The target was a DUF3447 domain-containing protein from Trichomonas vaginalis, or possibly one domain of it: MSECLKIQEPDYDCMEYAIISHNIDFVTFLMNVYNIEIDLFYCGWFNNLESFLVYFDQTNDINKCFVDSAMFDTPSLLEYFLSHGANINEKDNNGRTALHIAVKIII

The starting binder was an antibody Fv: VH: EVKLLESGPGLVQPSQTLSLTCTVSGFSLSYKEVSWVRQPPGKGLEWIAAIYPDGSTDYNSALKSRLSINRDTSKSQVFLKMNSLQTEDTAIYFCTRNRHDFGIDYWGPGTMVTVSS VL: DIQMTQSPPSLSASLGDKVTITCQASQDVSKYLAWYQQKPGKAPRQLIRYGNKLHLGTPSRFSGSGSGRDFSFSISNVASEDIASYYCLQFGDGSTFGAGTKLEIK

The site spanned several helices and loops of the target. Tyr12 lay beside an acidic patch formed by Asp13, Glu16 and Asp39, while Phe41, Tyr42, Trp45 and Phe46 offered an aromatic surface. Further contacts came from Glu37, Lys64 and a polar loop running from Asn89 to Gly95. Binder residues are marked HC or LC for the heavy or light chain, and unmarked residues belong to the target. Numbering is sequential along each chain and follows no antibody scheme.

None of these binders was made or tested, so every structure and binding effect described here is a prediction. Each step applied one or more changes to the best design so far, which at first was the starting Fv.

With HC F102H in place, the binder was predicted to match the starting design. HC Phe102, in CDR-H3, had rested against Tyr12, and histidine did the same. Both side chains are flat rings, which probably let one stand in for the other despite histidine's greater polarity. The starting design was retained.

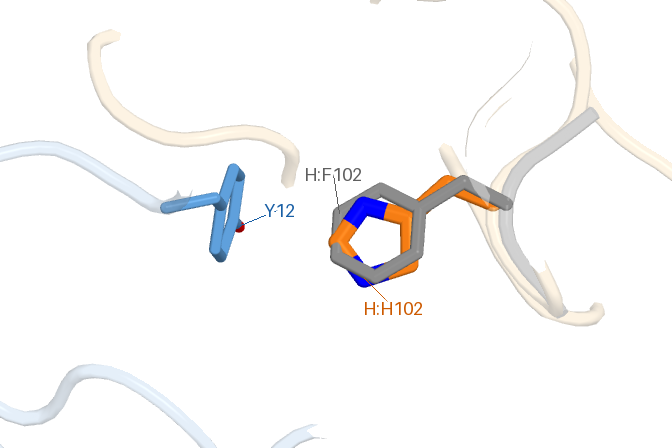
HC F102H beside Tyr12, with the old side chain in gray, the new one in orange and target residues in blue. Each close-up shows one of several predicted models, with close polar atoms joined by dashes; the text counts only contacts that most of the models share.

With LC L56Y in the second step, the predicted affinity for the target fell. LC Leu56, in CDR-L2, had nestled among Asp11, Tyr12 and Ile36, and its backbone had formed a hydrogen bond to Tyr12. Tyrosine gave up all of this for a hydrogen bond to Glu9. The long, rigid side chain apparently could not settle where the branched leucine had, so leucine stayed.

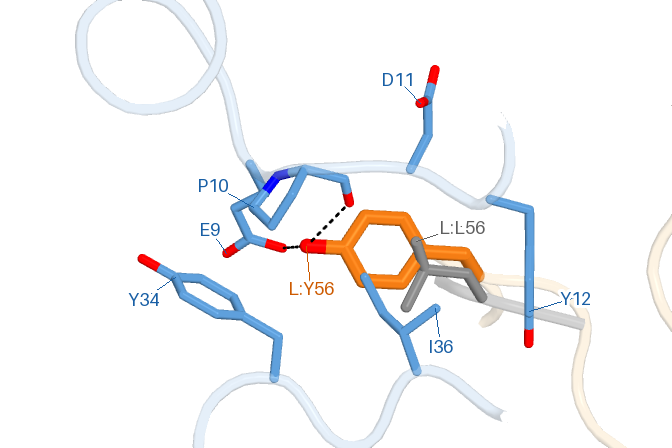
LC L56Y with target residues Glu9 through Tyr12, Tyr34 and Ile36.

The interface made by HC Y31Q/D101N with LC L56R was likely far worse than that of the best design so far. Beforehand, HC Tyr31 had lain against Trp45 and Phe46, HC Asp101 had formed a salt bridge with Lys64, and LC Leu56 had occupied its niche beside Tyr12. Afterward, the complex could not be modelled reliably, so there were no new contacts to interpret. Disturbing several parts of the interface at once may have been too much, but no single change could be blamed. All three were dropped.

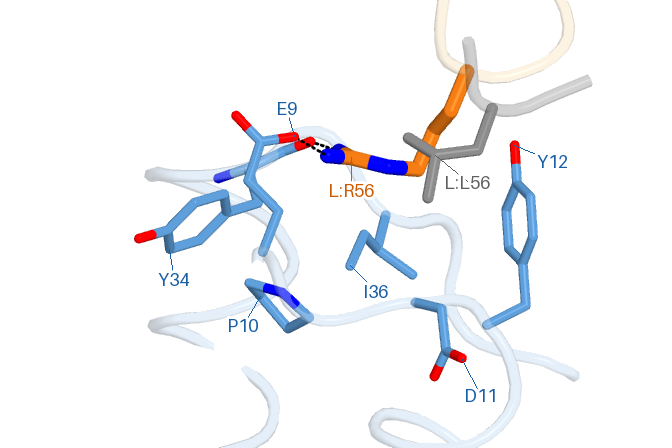
LC L56R with target residues Glu9 through Tyr12, Tyr34 and Ile36.

In the model, HC Y31R with LC S30Q/D93I appeared to leave the binder better at binding the target. In CDR-H1, HC Arg31 kept the backbone hydrogen bond to Tyr42 and lay along Ile20 and Trp45, where the tyrosine had met Trp45 and Phe46. Although arginine is charged, its long stem and flat tip can sit well on such nonpolar surfaces.

In CDR-L1, LC Ser30 had only grazed Glu90, whereas the longer glutamine leaned on Lys91 and hydrogen-bonded to its backbone. In CDR-L3, LC Asp93 had brushed Asn93, and isoleucine made no lasting contact. The new contacts offered a plausible explanation, but the gain could not be divided among the changes. All three were carried forward as the best design so far.

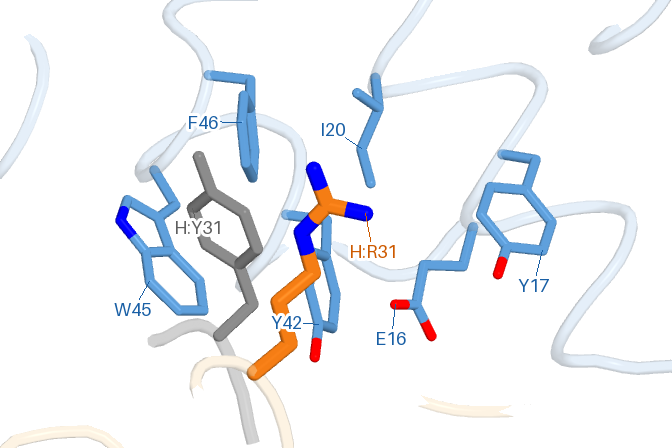
HC Y31R with Glu16, Tyr17, Ile20, Tyr42, Trp45 and Phe46.

Relative to that design, LC Y32W was likely neutral for binding. LC Tyr32 had covered Asp92 and Asn93 and formed hydrogen bonds to the backbone of Lys91 and Asn93. Tryptophan preserved the packing without those bonds, and LC Arg49 also lost its packing against Tyr12. The larger ring may have compensated, though the contacts did not show how. Tyrosine was kept.

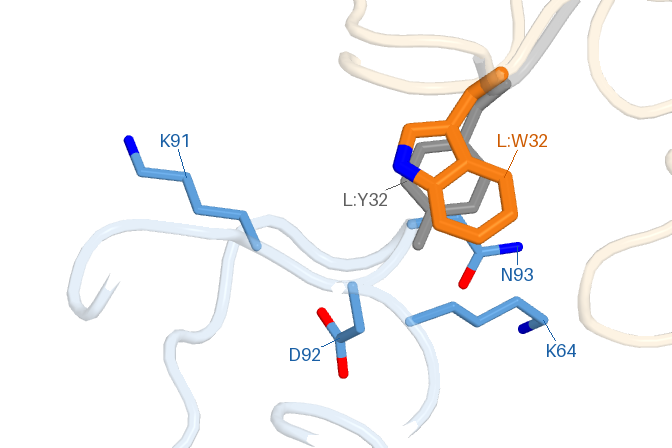
LC Y32W with Lys64, Lys91, Asp92 and Asn93.

With LC Y50R, the binder likely ranked alongside the best design so far. LC Tyr50, in CDR-L2, had rested against Lys64. Arginine formed a salt bridge with Glu37, but it brought a positive charge close to Lys64, and LC Lys53 lost its own salt bridge to Glu37. In effect Glu37 exchanged one partner for another, which would explain the lack of a net gain. The change was not adopted.

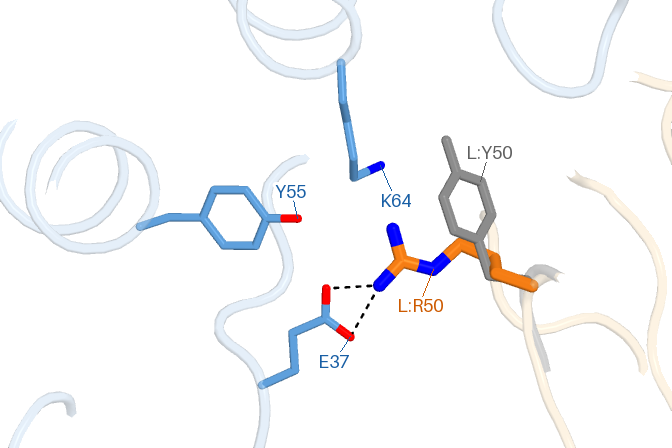
LC Y50R with Glu37, Tyr55 and Lys64.

Carrying HC P53R, the binder was expected to perform about as well as the best design so far. The proline in CDR-H2 had scarcely reached Trp45, while arginine extended across both Phe41 and Trp45. Added contact did not translate into an advantage, perhaps because holding a flexible side chain still has a cost of its own. Proline remained.

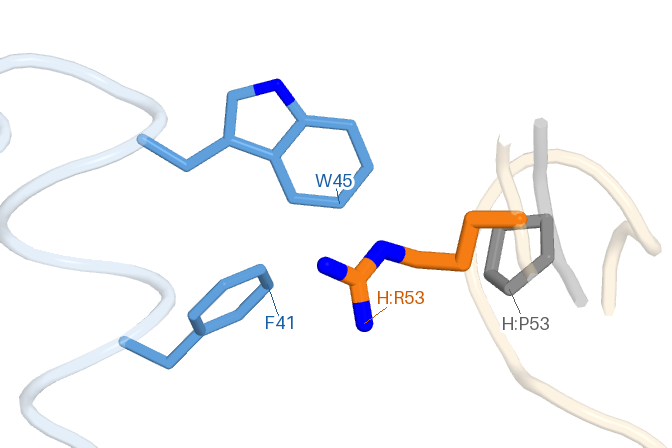
HC P53R with Phe41 and Trp45.

With HC D101N alone, the predicted affinity stayed where it was. HC Asp101, in CDR-H3, had paired with Lys64 while sitting near the like charge of Asp68. Asparagine replaced the salt bridge with a hydrogen bond, removed the repulsion and kept the backbone hydrogen bond to Asn93. Elsewhere, LC Gln30 gained a hydrogen bond to Glu90.

The lost attraction and the relieved repulsion probably cancelled, and aspartate was retained. This result also made HC D101N a less likely cause of the large drop in the third step, although the background had changed since then.

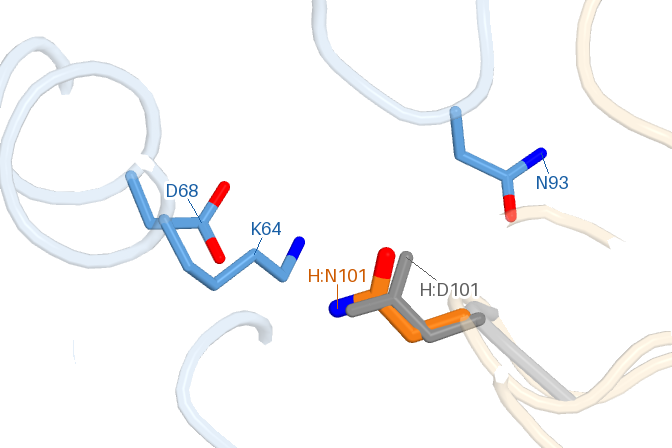
HC D101N with Lys64, Asp68 and Asn93.

For LC L56T, the modelled interface was likely worse than that of the best design so far. Threonine made only glancing contact with Tyr12, losing leucine's fit against Asp11 and Ile36 and the backbone hydrogen bond. The neighboring LC His55 came away from Tyr12 as well. Since a smaller polar residue and the larger tyrosine had both fared worse, the niche seemed to favor a nonpolar side chain of about leucine's size. Leucine stayed.

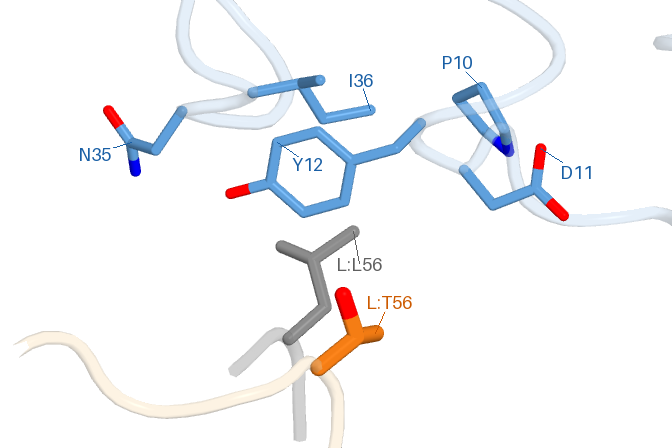
LC L56T with Pro10, Asp11, Tyr12, Asn35 and Ile36.

HC K32Y appeared, in the model, to make the binder worse at binding the target. HC Lys32, in CDR-H1, had formed a salt bridge with Glu16 and a hydrogen bond to Tyr42. Tyrosine touched and hydrogen-bonded to both residues but carried no charge, and HC Asp105 now lay close to the similarly charged Asp13. At this acidic patch, a positive charge seemed to be worth more than extra packing. The change was discarded.

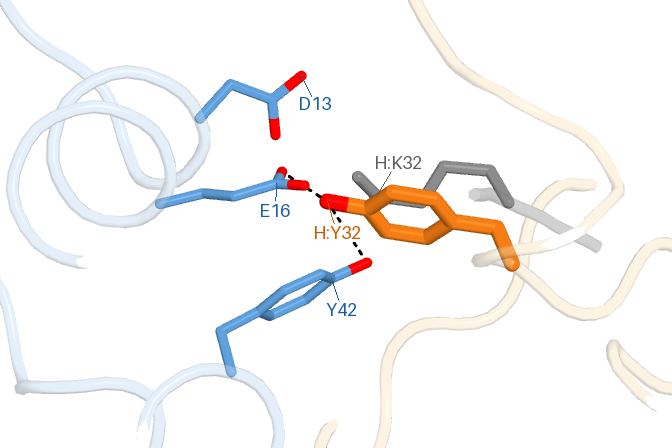
HC K32Y with Asp13, Glu16 and Tyr42.

LC Q30W was likely detrimental to binding, relative to the best design so far. Tryptophan lay against Lys91 and Gly95 but lost the hydrogen bond that glutamine had made to the Lys91 backbone. A slender polar side chain may suit the exposed backbone of this loop better than a bulky ring does. Glutamine was kept.

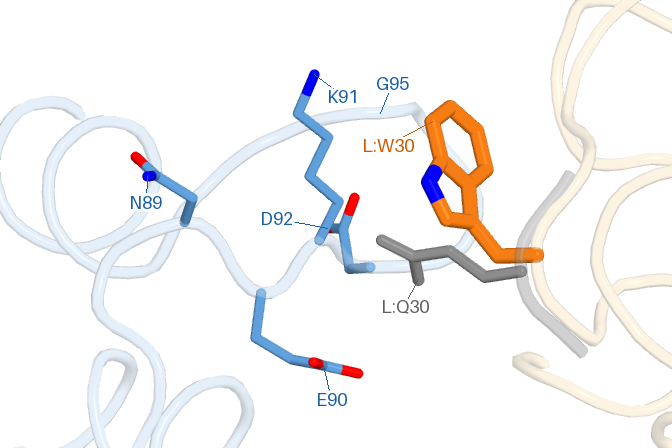
LC Q30W with target residues Asn89 through Asp92 and Gly95.

With HC Y106F and LC Y32F/L56F, the binder likely ranked below the best design so far. HC Tyr106 had lightly touched Asp11 and Asp13, and phenylalanine made no steady contact there. LC Phe32 lay along Lys91, Asp92 and Asn93 but, lacking a hydroxyl, lost the hydrogen bonds to that loop's backbone. LC Phe56 kept the backbone hydrogen bond to Tyr12 and the contacts with Tyr12 and Ile36, but no longer met Asp11. Any of these losses could have contributed, and none of the changes was kept.

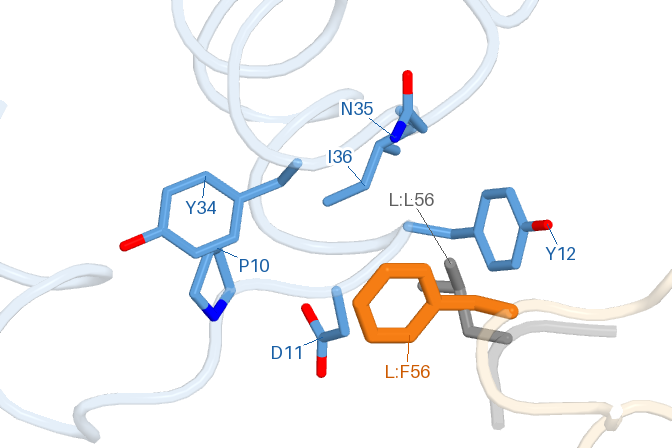
LC L56F with Pro10, Asp11, Tyr12, Tyr34, Asn35 and Ile36.

With HC H100F in place, the binder was predicted to outperform the best design so far. HC His100, in CDR-H3, had contacted Phe41 and Asn93 and hydrogen-bonded to the latter. Phenylalanine gave up that bond but spread its contact over Phe41, Asp92, Asn93 and Asn94, while LC Phe91 gained a backbone hydrogen bond to Asn93. The larger, nonpolar ring probably filled the space between Phe41 and the loop more completely. This became the best design so far.

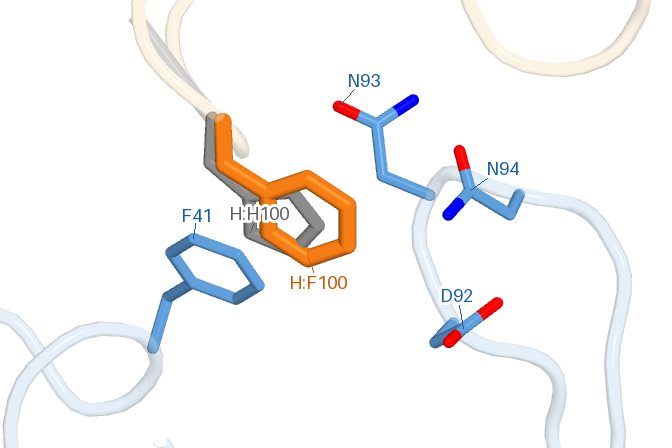
HC H100F with Phe41, Asp92, Asn93 and Asn94.

With HC F102H made on this new background, the predicted affinity rose. Histidine again sat against Tyr12, just as phenylalanine had, so its own contacts did not explain the gain. The differences lay elsewhere: HC Lys32 gained a salt bridge with Asp13, and LC Tyr32 gained a hydrogen bond to Lys64. A small shift in how the Fv sat on the target may have been responsible. The change was carried forward, and its contrast with the first step showed that the same substitution can fare differently once other residues have changed.

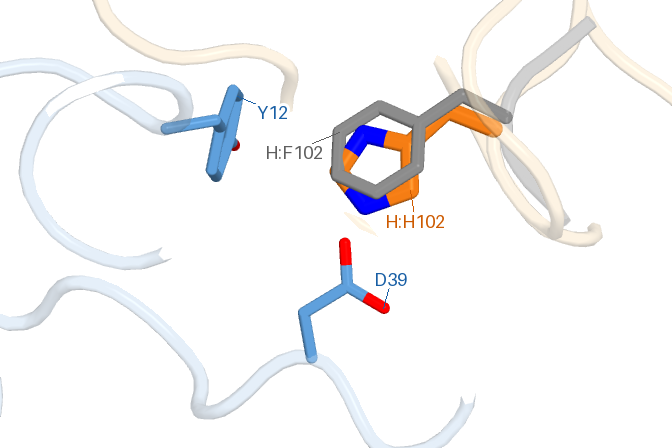
HC F102H with Tyr12 and Asp39.

The interface predicted for HC R97E was likely far worse than that of the best design so far. HC Arg97, at the base of CDR-H3, had formed a salt bridge with Asp13, whereas glutamate held no stable contact with the target. Other contacts went with it: HC Arg99 lost its salt bridge to Asp39, HC Arg31 left Ile20, and HC Phe100 left Asn94. A new hydrogen bond from HC Tyr106 to Asp13 did not compensate. Reversing a charge that faced the acidic patch probably unsettled the wider interface, and arginine was retained.

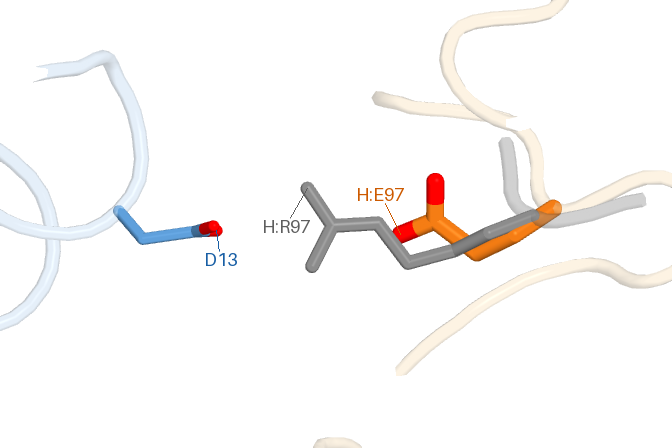
HC R97E with Asp13.

In the model, HC R31W/R99W/F100V appeared to leave the binder much worse at binding the target. HC Trp31 kept the contacts with Tyr42, Trp45 and Phe46 but lost Ile20. HC Arg99 had rested on Tyr12 and formed salt bridges with Asp13, Glu16 and Asp39. Tryptophan touched all of these and Tyr42, and hydrogen-bonded to Asp39, but could supply no countercharge. The smaller HC Val100 still met Phe41 and Asn93, with a backbone hydrogen bond to the latter, but no longer reached Asn94.

Elsewhere, LC Gln30 gained packing against Glu90, while hydrogen bonds were lost from HC Asp101 and LC Phe91 to Asn93, and from LC Tyr32 to Lys64. Removing the charge of HC Arg99 was a plausible major cause, though it was never tried alone. The changes were rejected.

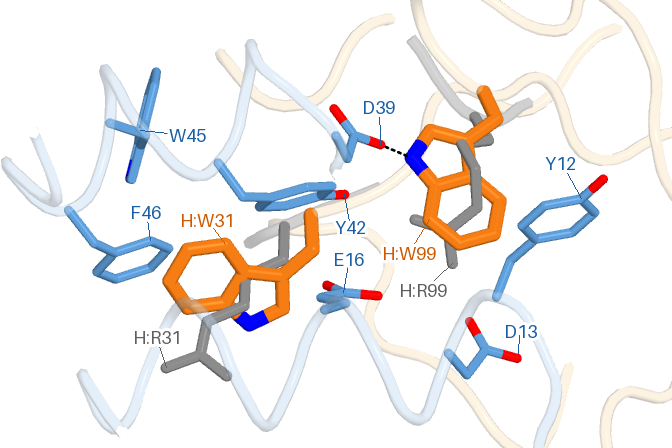
HC R99W/R31W with Tyr12, Asp13, Glu16, Asp39, Tyr42, Trp45 and Phe46.

The best design overall therefore carried HC Y31R/H100F/F102H and LC S30Q/D93I. It was predicted to bind far better than the starting Fv, and its interface was modelled with confidence.

Its sequence was: VH: EVKLLESGPGLVQPSQTLSLTCTVSGFSLSRKEVSWVRQPPGKGLEWIAAIYPDGSTDYNSALKSRLSINRDTSKSQVFLKMNSLQTEDTAIYFCTRNRFDHGIDYWGPGTMVTVSS VL: DIQMTQSPPSLSASLGDKVTITCQASQDVQKYLAWYQQKPGKAPRQLIRYGNKLHLGTPSRFSGSGSGRDFSFSISNVASEDIASYYCLQFGIGSTFGAGTKLEIK

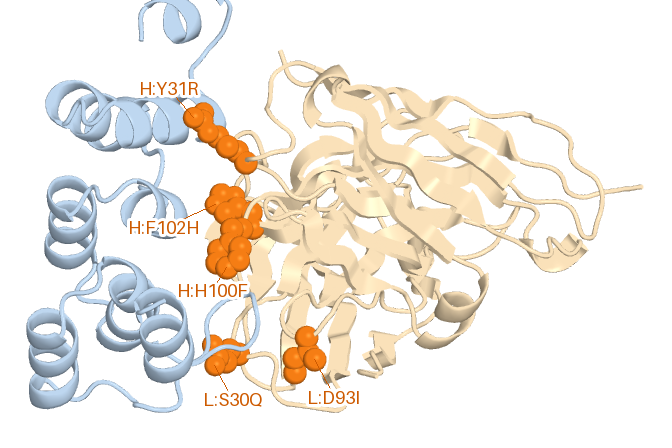
The whole final complex, with the target in pale blue, the binder in pale orange and the side chains that differ from the start as orange spheres.

Taken together, the predictions favored positive charge facing Asp13, Glu16 and Asp39, supplied by HC Lys32, Arg97 and Arg99. Around Tyr12 they favored leucine at LC 56, with support from LC Arg49, LC His55 and a ring at HC 102, where histidine was preferred in the later background. Phenylalanine at HC 100 suited the space between Phe41 and the polar loop. The best design also placed HC Arg31 across Ile20, Trp45 and Phe46, and used LC Gln30 and Tyr32 to hydrogen-bond to the loop's backbone.

The predictions disfavored neutral or acidic replacements for the basic residues at the acidic patch, tyrosine or threonine at LC 56, and a bulky ring at LC 30. They were more tolerant at HC 53, HC 101, LC 32 and LC 50, where the single changes tried traded or added contacts without a net gain. Against this target, matching charge and shape appeared to matter more than simply touching more of the surface.